# A nanobody against a Carboxylicivirga pentapeptide repeat protein

The target, a pentapeptide repeat-containing protein from Carboxylicivirga: MIRPYFEEQDYQGIDFTLEELSQGEYENCLFTNCKMAEICLSNHQFTDCQFINCDFSNAQITHTVFKDVRFKDCKLMGLQFNECNELFFSASFDNCQLPLASFYKRKLKNCAFINCQLHEVDFAECDLSKTKFVDCDLSNALFDNTNLSKVDMSSSYNFTIDPERNNINKAQFSNDQLIGLLGKYQLTVKQ

The starting nanobody: EVQLLESGGGEVQPGGSLRLSCAASGFTVSSAIMSWYRQAPGKQREWVSTISPAGSTYYAESVKGRFTISRDNAKNTLYLQMSSLRAEDTAVYYCAKSRYAYRPFGRQGEKYWGQGTLVTVKP

The site is mostly loops. The binder's Y58 lies against a hydrophobic patch of target M77, P99 and L100, while its S52 hydrogen-bonds to target E120 and its E61 pairs with target K75. From CDR3, Y102 meets target L142, and F105 rests on target G78 and L100.

Numbering is sequential along each chain, with no antibody scheme. Every binding verdict, like every structure, comes from computation rather than measurement.

## S52→N, R103→I and R107→K

In CDR2, S52 bonds to target E120. In CDR3, R103 packs against and bonds to target Y104, and R107 grazes target E83. Predicted affinity decreases relative to the start. The variant has no reliable pose, so the three swaps cannot be disentangled.

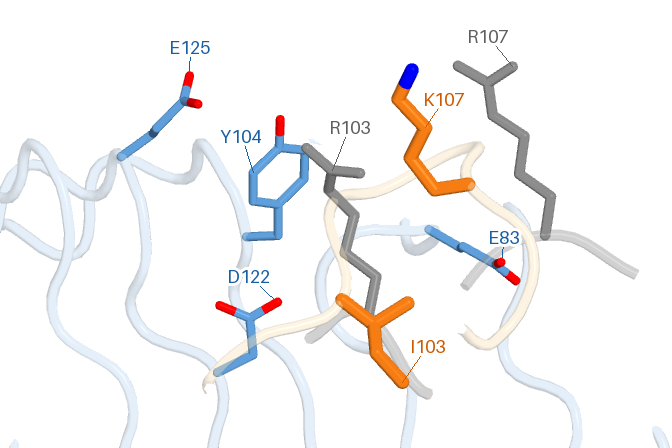
R103→I and R107→K with target E83, Y104, D122 and E125, old side chains in gray, new in orange and target residues in blue. The close-ups each come from a single predicted structure, whose polar contacts are dashed; some don't hold up in repeat predictions, and the text doesn't count them.

## P104→L

The binder's P104, in CDR3, only brushes target L100. The predicted outcome is an improvement, and this becomes the working design. The backbone of L104 hydrogen-bonds to target Q80, while F105 leaves target L100. Removing proline frees a backbone amide and relaxes the loop, which may matter more than the leucine itself.

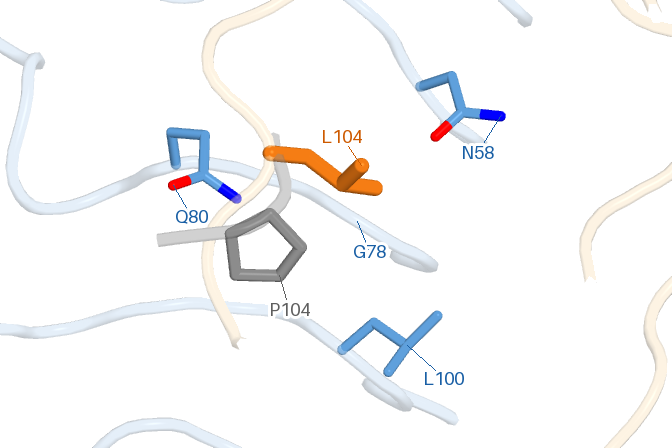
P104→L with target N58, G78, Q80 and L100, the old binder laid onto the new pose.

## T50→A

T50, in CDR2, is in marginal contact with target L100. The swap is classed as affinity-reducing in the prediction and is dropped. No convincing pose emerges; alanine may be too small to support this part of the binding face.

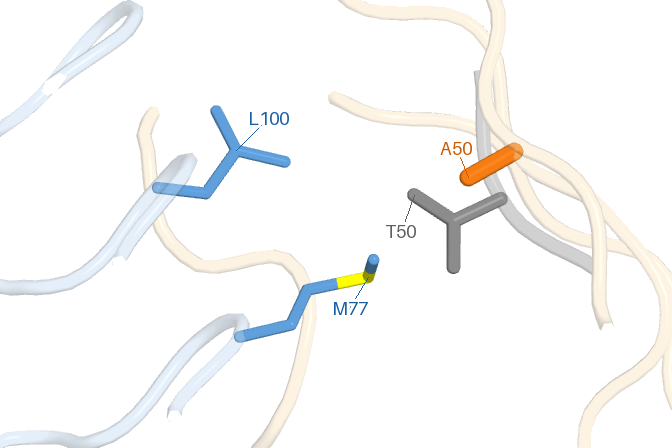
T50→A with target M77 and L100.

## K111→N

K111, late in CDR3, has no consistent target contact. With asparagine there, the complex is expected to be more stable, and the swap stays. N111 has no steady partner either, but the pose shifts: binder Y37 engages target E38 as W47 loses its backbone bond there, and R99 pairs with target E83. The benefit looks indirect, and local contacts do not explain it.

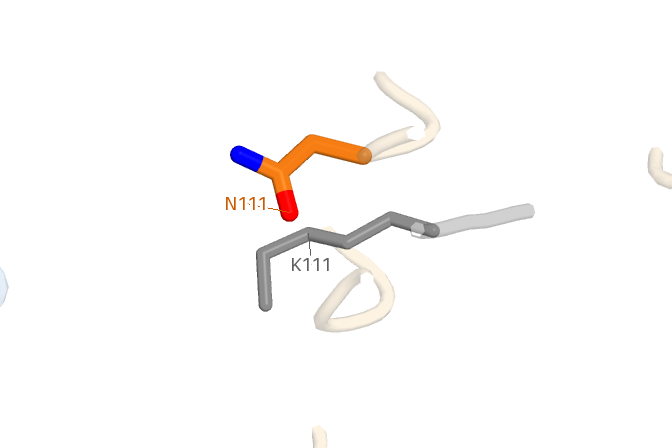
K111→N, with no target residue near enough to draw.

## Y58→F, R99→K and L104→R

The binder's Y58 covers target P99 and L100 and bonds to E120. In CDR3, R99 pairs with target E83, and L104 skims target L142. The computed verdict is a gain, and all three carry forward.

In a shifted pose, F58 spans target M77, P99, L100 and H119. K99 has no steady contact, while R104 lies along target Q80 and takes over the salt bridge to E83, a helix residue. R103 gains a bond to the backbone of target E120, F105 settles on target N58 and M77, and Y37 releases target E38. Position 104 may be the better place for the positive charge, though no swap is isolated.

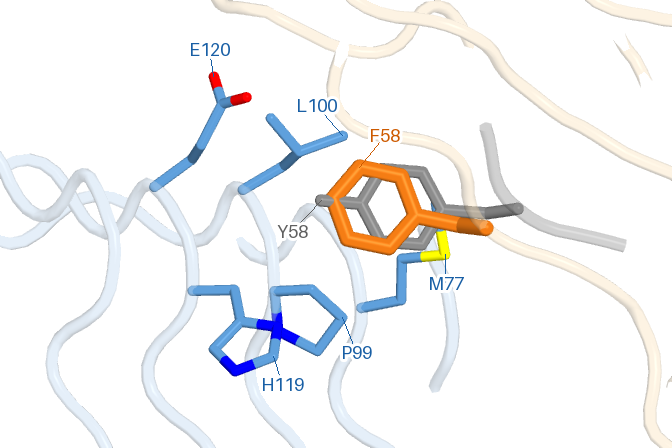
Y58→F with target M77, P99, L100, H119 and E120.

## A54→V and F58→Y

In CDR2, A54 just reaches target E120, and F58 covers the hydrophobic patch. The pair is predicted to be favorable and joins the working design. V54 presses against target E120, and Y58 bonds to it while keeping the patch covered; binder S56 loses its own bond to that glutamate. The added bulk, the restored hydroxyl or both could be responsible.

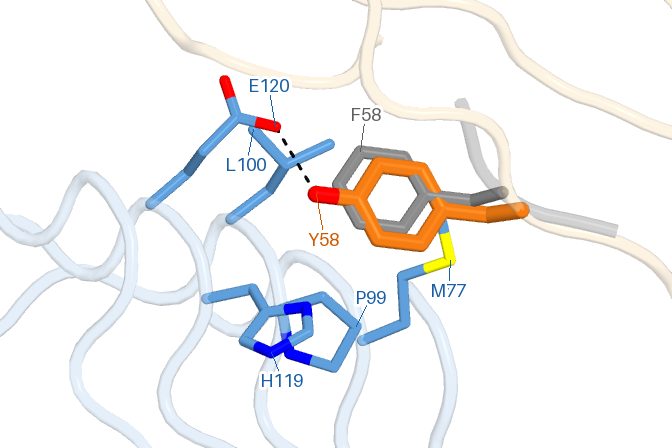
F58→Y with target M77, P99, L100, H119 and E120.

## Y58→L, R103→V and R107→I

Y58 holds the patch and target E120, R103 bonds to the target backbone at E120 and N140, and R107 lies on target N58 and Q60. Predicted affinity falls steeply relative to the working design. No dependable pose remains. Aliphatic side chains cannot replace those hydrogen bonds, which plausibly contributes.

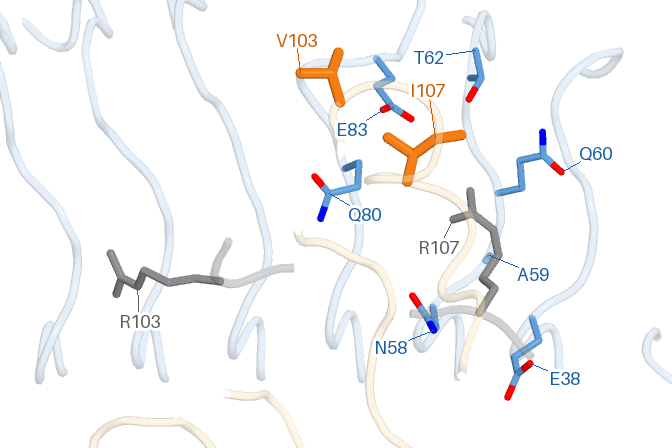
R103→V and R107→I laid onto the earlier pose, with target residues including N58, Q60 and E83.

## S56→N and R103→K

S56, in CDR2, lightly touches target E120 and N140, whose backbones R103 holds. The modelled result is a large loss. N56 bonds to target E120, but K103 merely grazes target L142, and the pose moves, breaking the bridge from R104 to target E83. Lysine keeps the charge, so arginine's reach and multiple donors may be what counts, although N56 could share the blame.

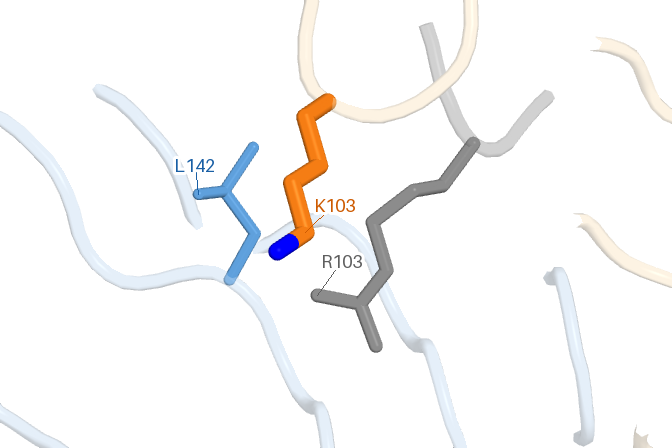
R103→K with target L142, the old binder laid onto the new pose.

## Y58→D, R104→S and F105→N

Y58 sits on the patch, R104 pairs with target E83, and F105 contacts target N58 and M77. This variant is predicted to be strongly affinity-reducing. It cannot be placed with confidence. Losing a salt bridge and putting a carboxylate beside hydrophobic residues and target E120 are both likely costs.

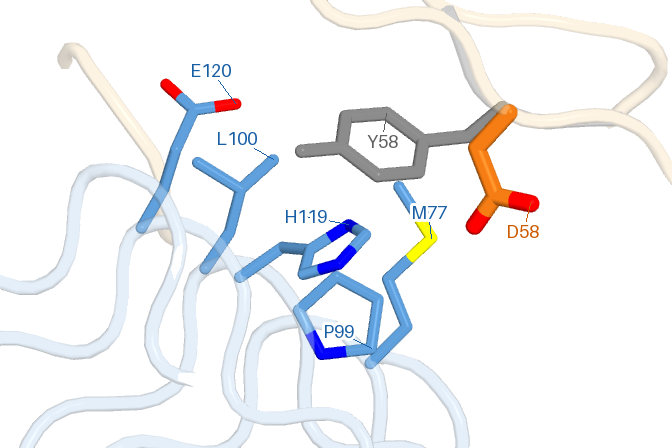
Y58→D laid onto the earlier pose, with target M77, P99, L100, H119 and E120.

## S52→R, R103→V and G106→H

S52 and R103 both bond to target E120, and the backbone of G106, in CDR3, bonds to target N58. With these swaps, the complex is expected to be far less stable. There is no trustworthy pose to inspect. Crowding at two small positions and loss of the arginine's bonds are all candidates.

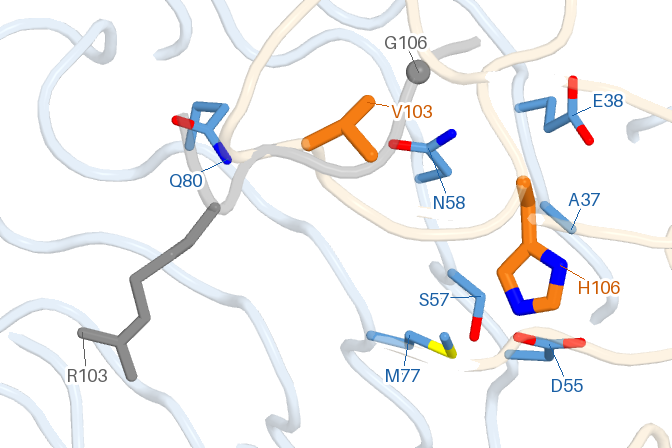
R103→V and G106→H laid onto the earlier pose, with target residues including E38, N58 and M77.

## T50→N and F105→I

T50 and F105 both lean on target M77, and F105 also on target N58. The computed verdict is neutral, so the working design stands. N50 scarcely reaches target M77, while I105 keeps the ring's partners and adds target L100. Either both swaps are tolerated or their effects offset each other.

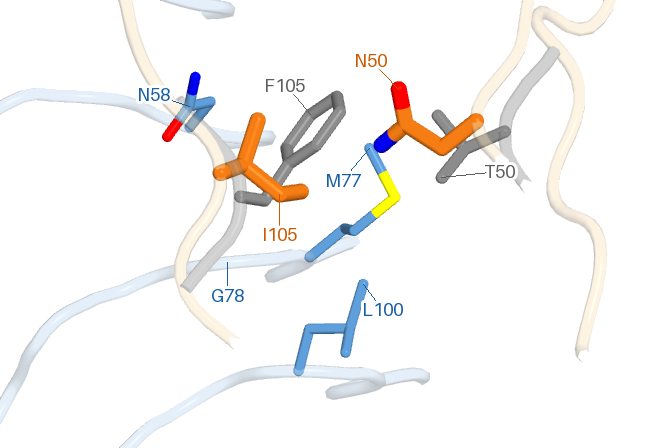
T50→N and F105→I with target N58, M77, G78 and L100.

## R107→N

The binder's R107 stretches across target N58 and Q60. The swap is predicted to be strongly unfavorable. N107 retains only target Q60, and R103 loses its bond to the backbone of target E120, though S56 gains a bond to that residue. The long arginine probably helps seat CDR3 as a whole.

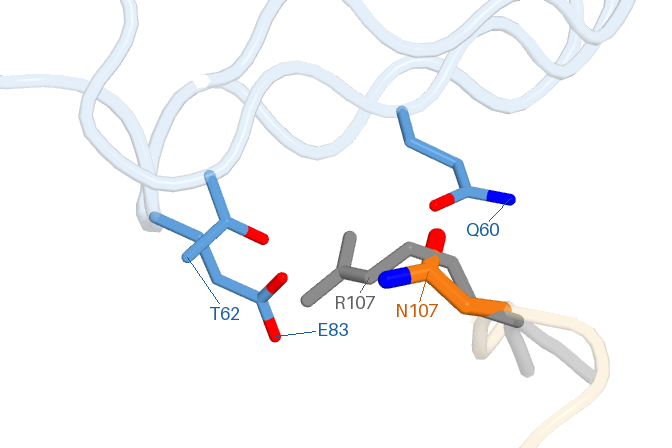
R107→N with target Q60, T62 and E83, the old binder laid onto the new pose.

## Y58→A

Y58 covers target M77, P99 and L100 and bonds to E120. Predicted affinity drops far below that of the working design. No credible pose is found. This single swap isolates the tyrosine side chain and suggests that it anchors the interface.

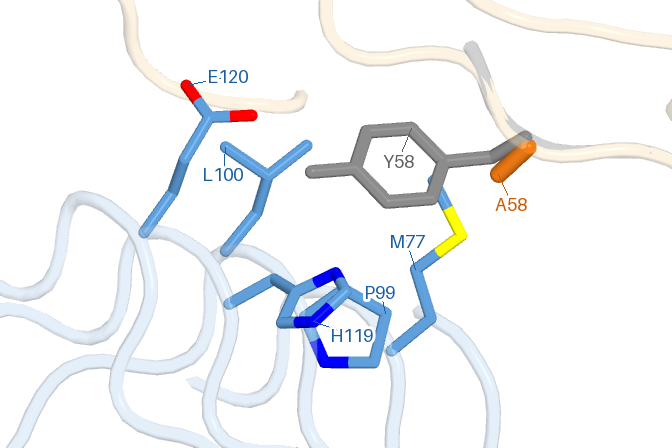
Y58→A laid onto the earlier pose, with target M77, P99, L100, H119 and E120.

## G106→I

G106 bonds through its backbone to target N58. The modelled effect on engagement is a loss. I106 has no steady contact and the pose shifts: binder Y100 takes target Q80 and E83 from R104, and R103 lets go of the backbone of target E120. A branched side chain probably disturbs a loop shape that glycine allows.

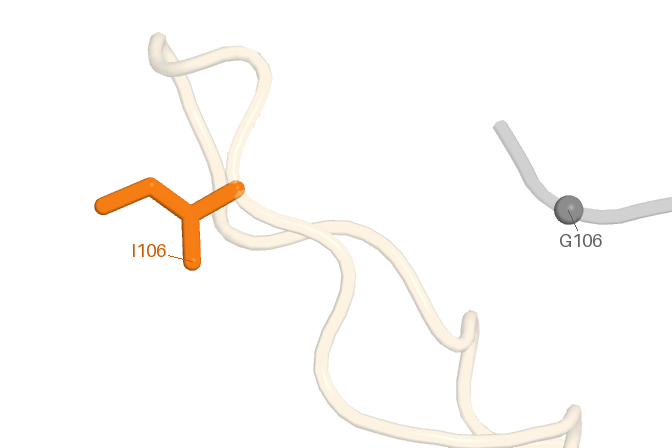
G106→I, the old binder laid onto the new pose, with no target residue near enough to draw.

## Y58→W

The binder's Y58 puts its ring on the patch and its hydroxyl on target E120. The swap is classed as roughly affinity-neutral in the prediction and is not kept. W58 covers the same patch and packs against target E120, which now takes a hydrogen bond from binder S56. An aromatic face appears to matter more than the hydroxyl.

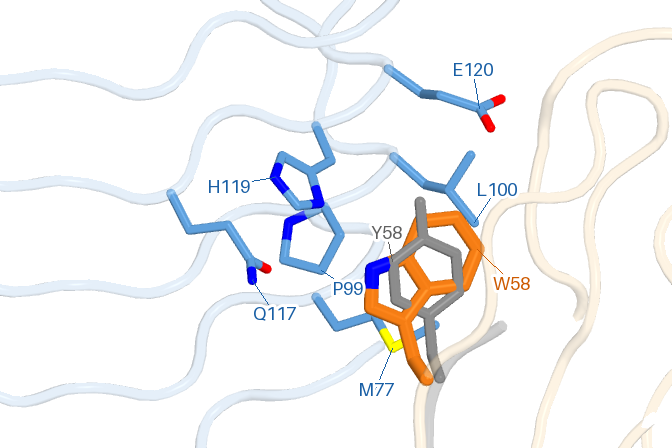
Y58→W with target M77, P99, L100, Q117, H119 and E120.

## F105→Q

F105 rests against target N58 and M77. With glutamine, the complex is expected to be about as stable as before, and phenylalanine stays. Q105 only brushes target N58, M77 and L100, while R107 gains a bond to the backbone of target N58. The ring seems dispensable, perhaps because that bond compensates.

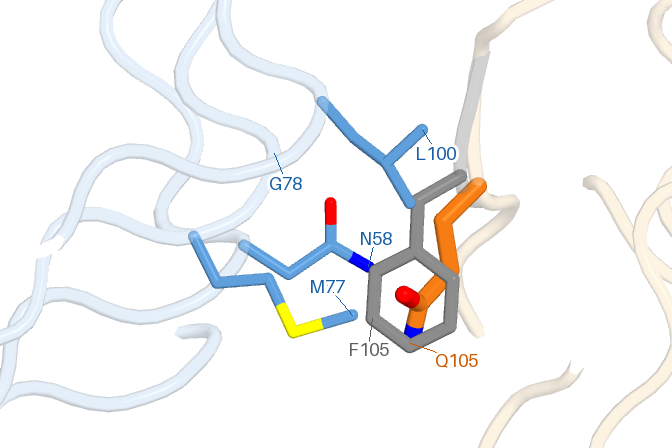
F105→Q with target N58, M77, G78 and L100.

## The final design and what the target wants

The best design overall: EVQLLESGGGEVQPGGSLRLSCAASGFTVSSAIMSWYRQAPGKQREWVSTISPVGSTYYAESVKGRFTISRDNAKNTLYLQMSSLRAEDTAVYYCAKSKYAYRRFGRQGENYWGQGTLVTVKP

It carries A54→V, R99→K, P104→R and K111→N, with position 58 back at tyrosine. Its predicted binding is far better than the start's, with moderate confidence in the interface.

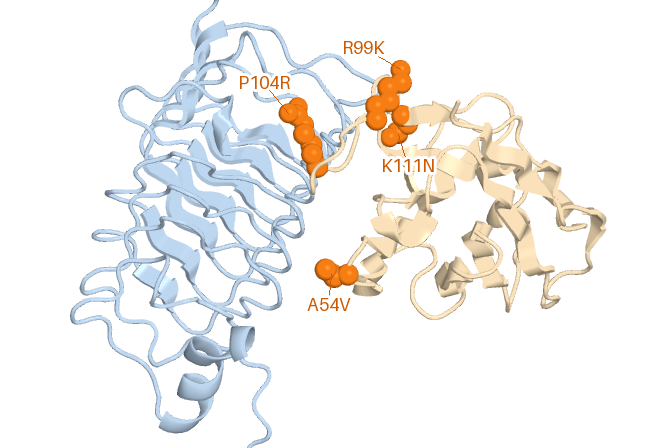
The final complex, target pale blue and binder pale orange, with side chains that differ from the start as orange spheres.

The predictions favor an aromatic residue at binder position 58, covering target M77, P99 and L100. They also favor surrounding target E120, with hydrogen bonds from S52 and Y58, packing from V54, and R103 reaching the target backbone there and at N140. Positions 52, 54 and 103 change only alongside others, so their individual roles are inferred.

In CDR3, the favored arrangement is arginine at 104 facing target Q80 and E83, glycine at 106 against target N58, and arginine at 107 across target N58 and Q60. Position 105 is more forgiving, and asparagine is preferred to lysine at 111 despite making no steady contact.

The predictions argue against alanine at binder positions 50 or 58, bulk at 106 and shortening 107. Every variant replacing R103 also fares worse, even the one that keeps its charge.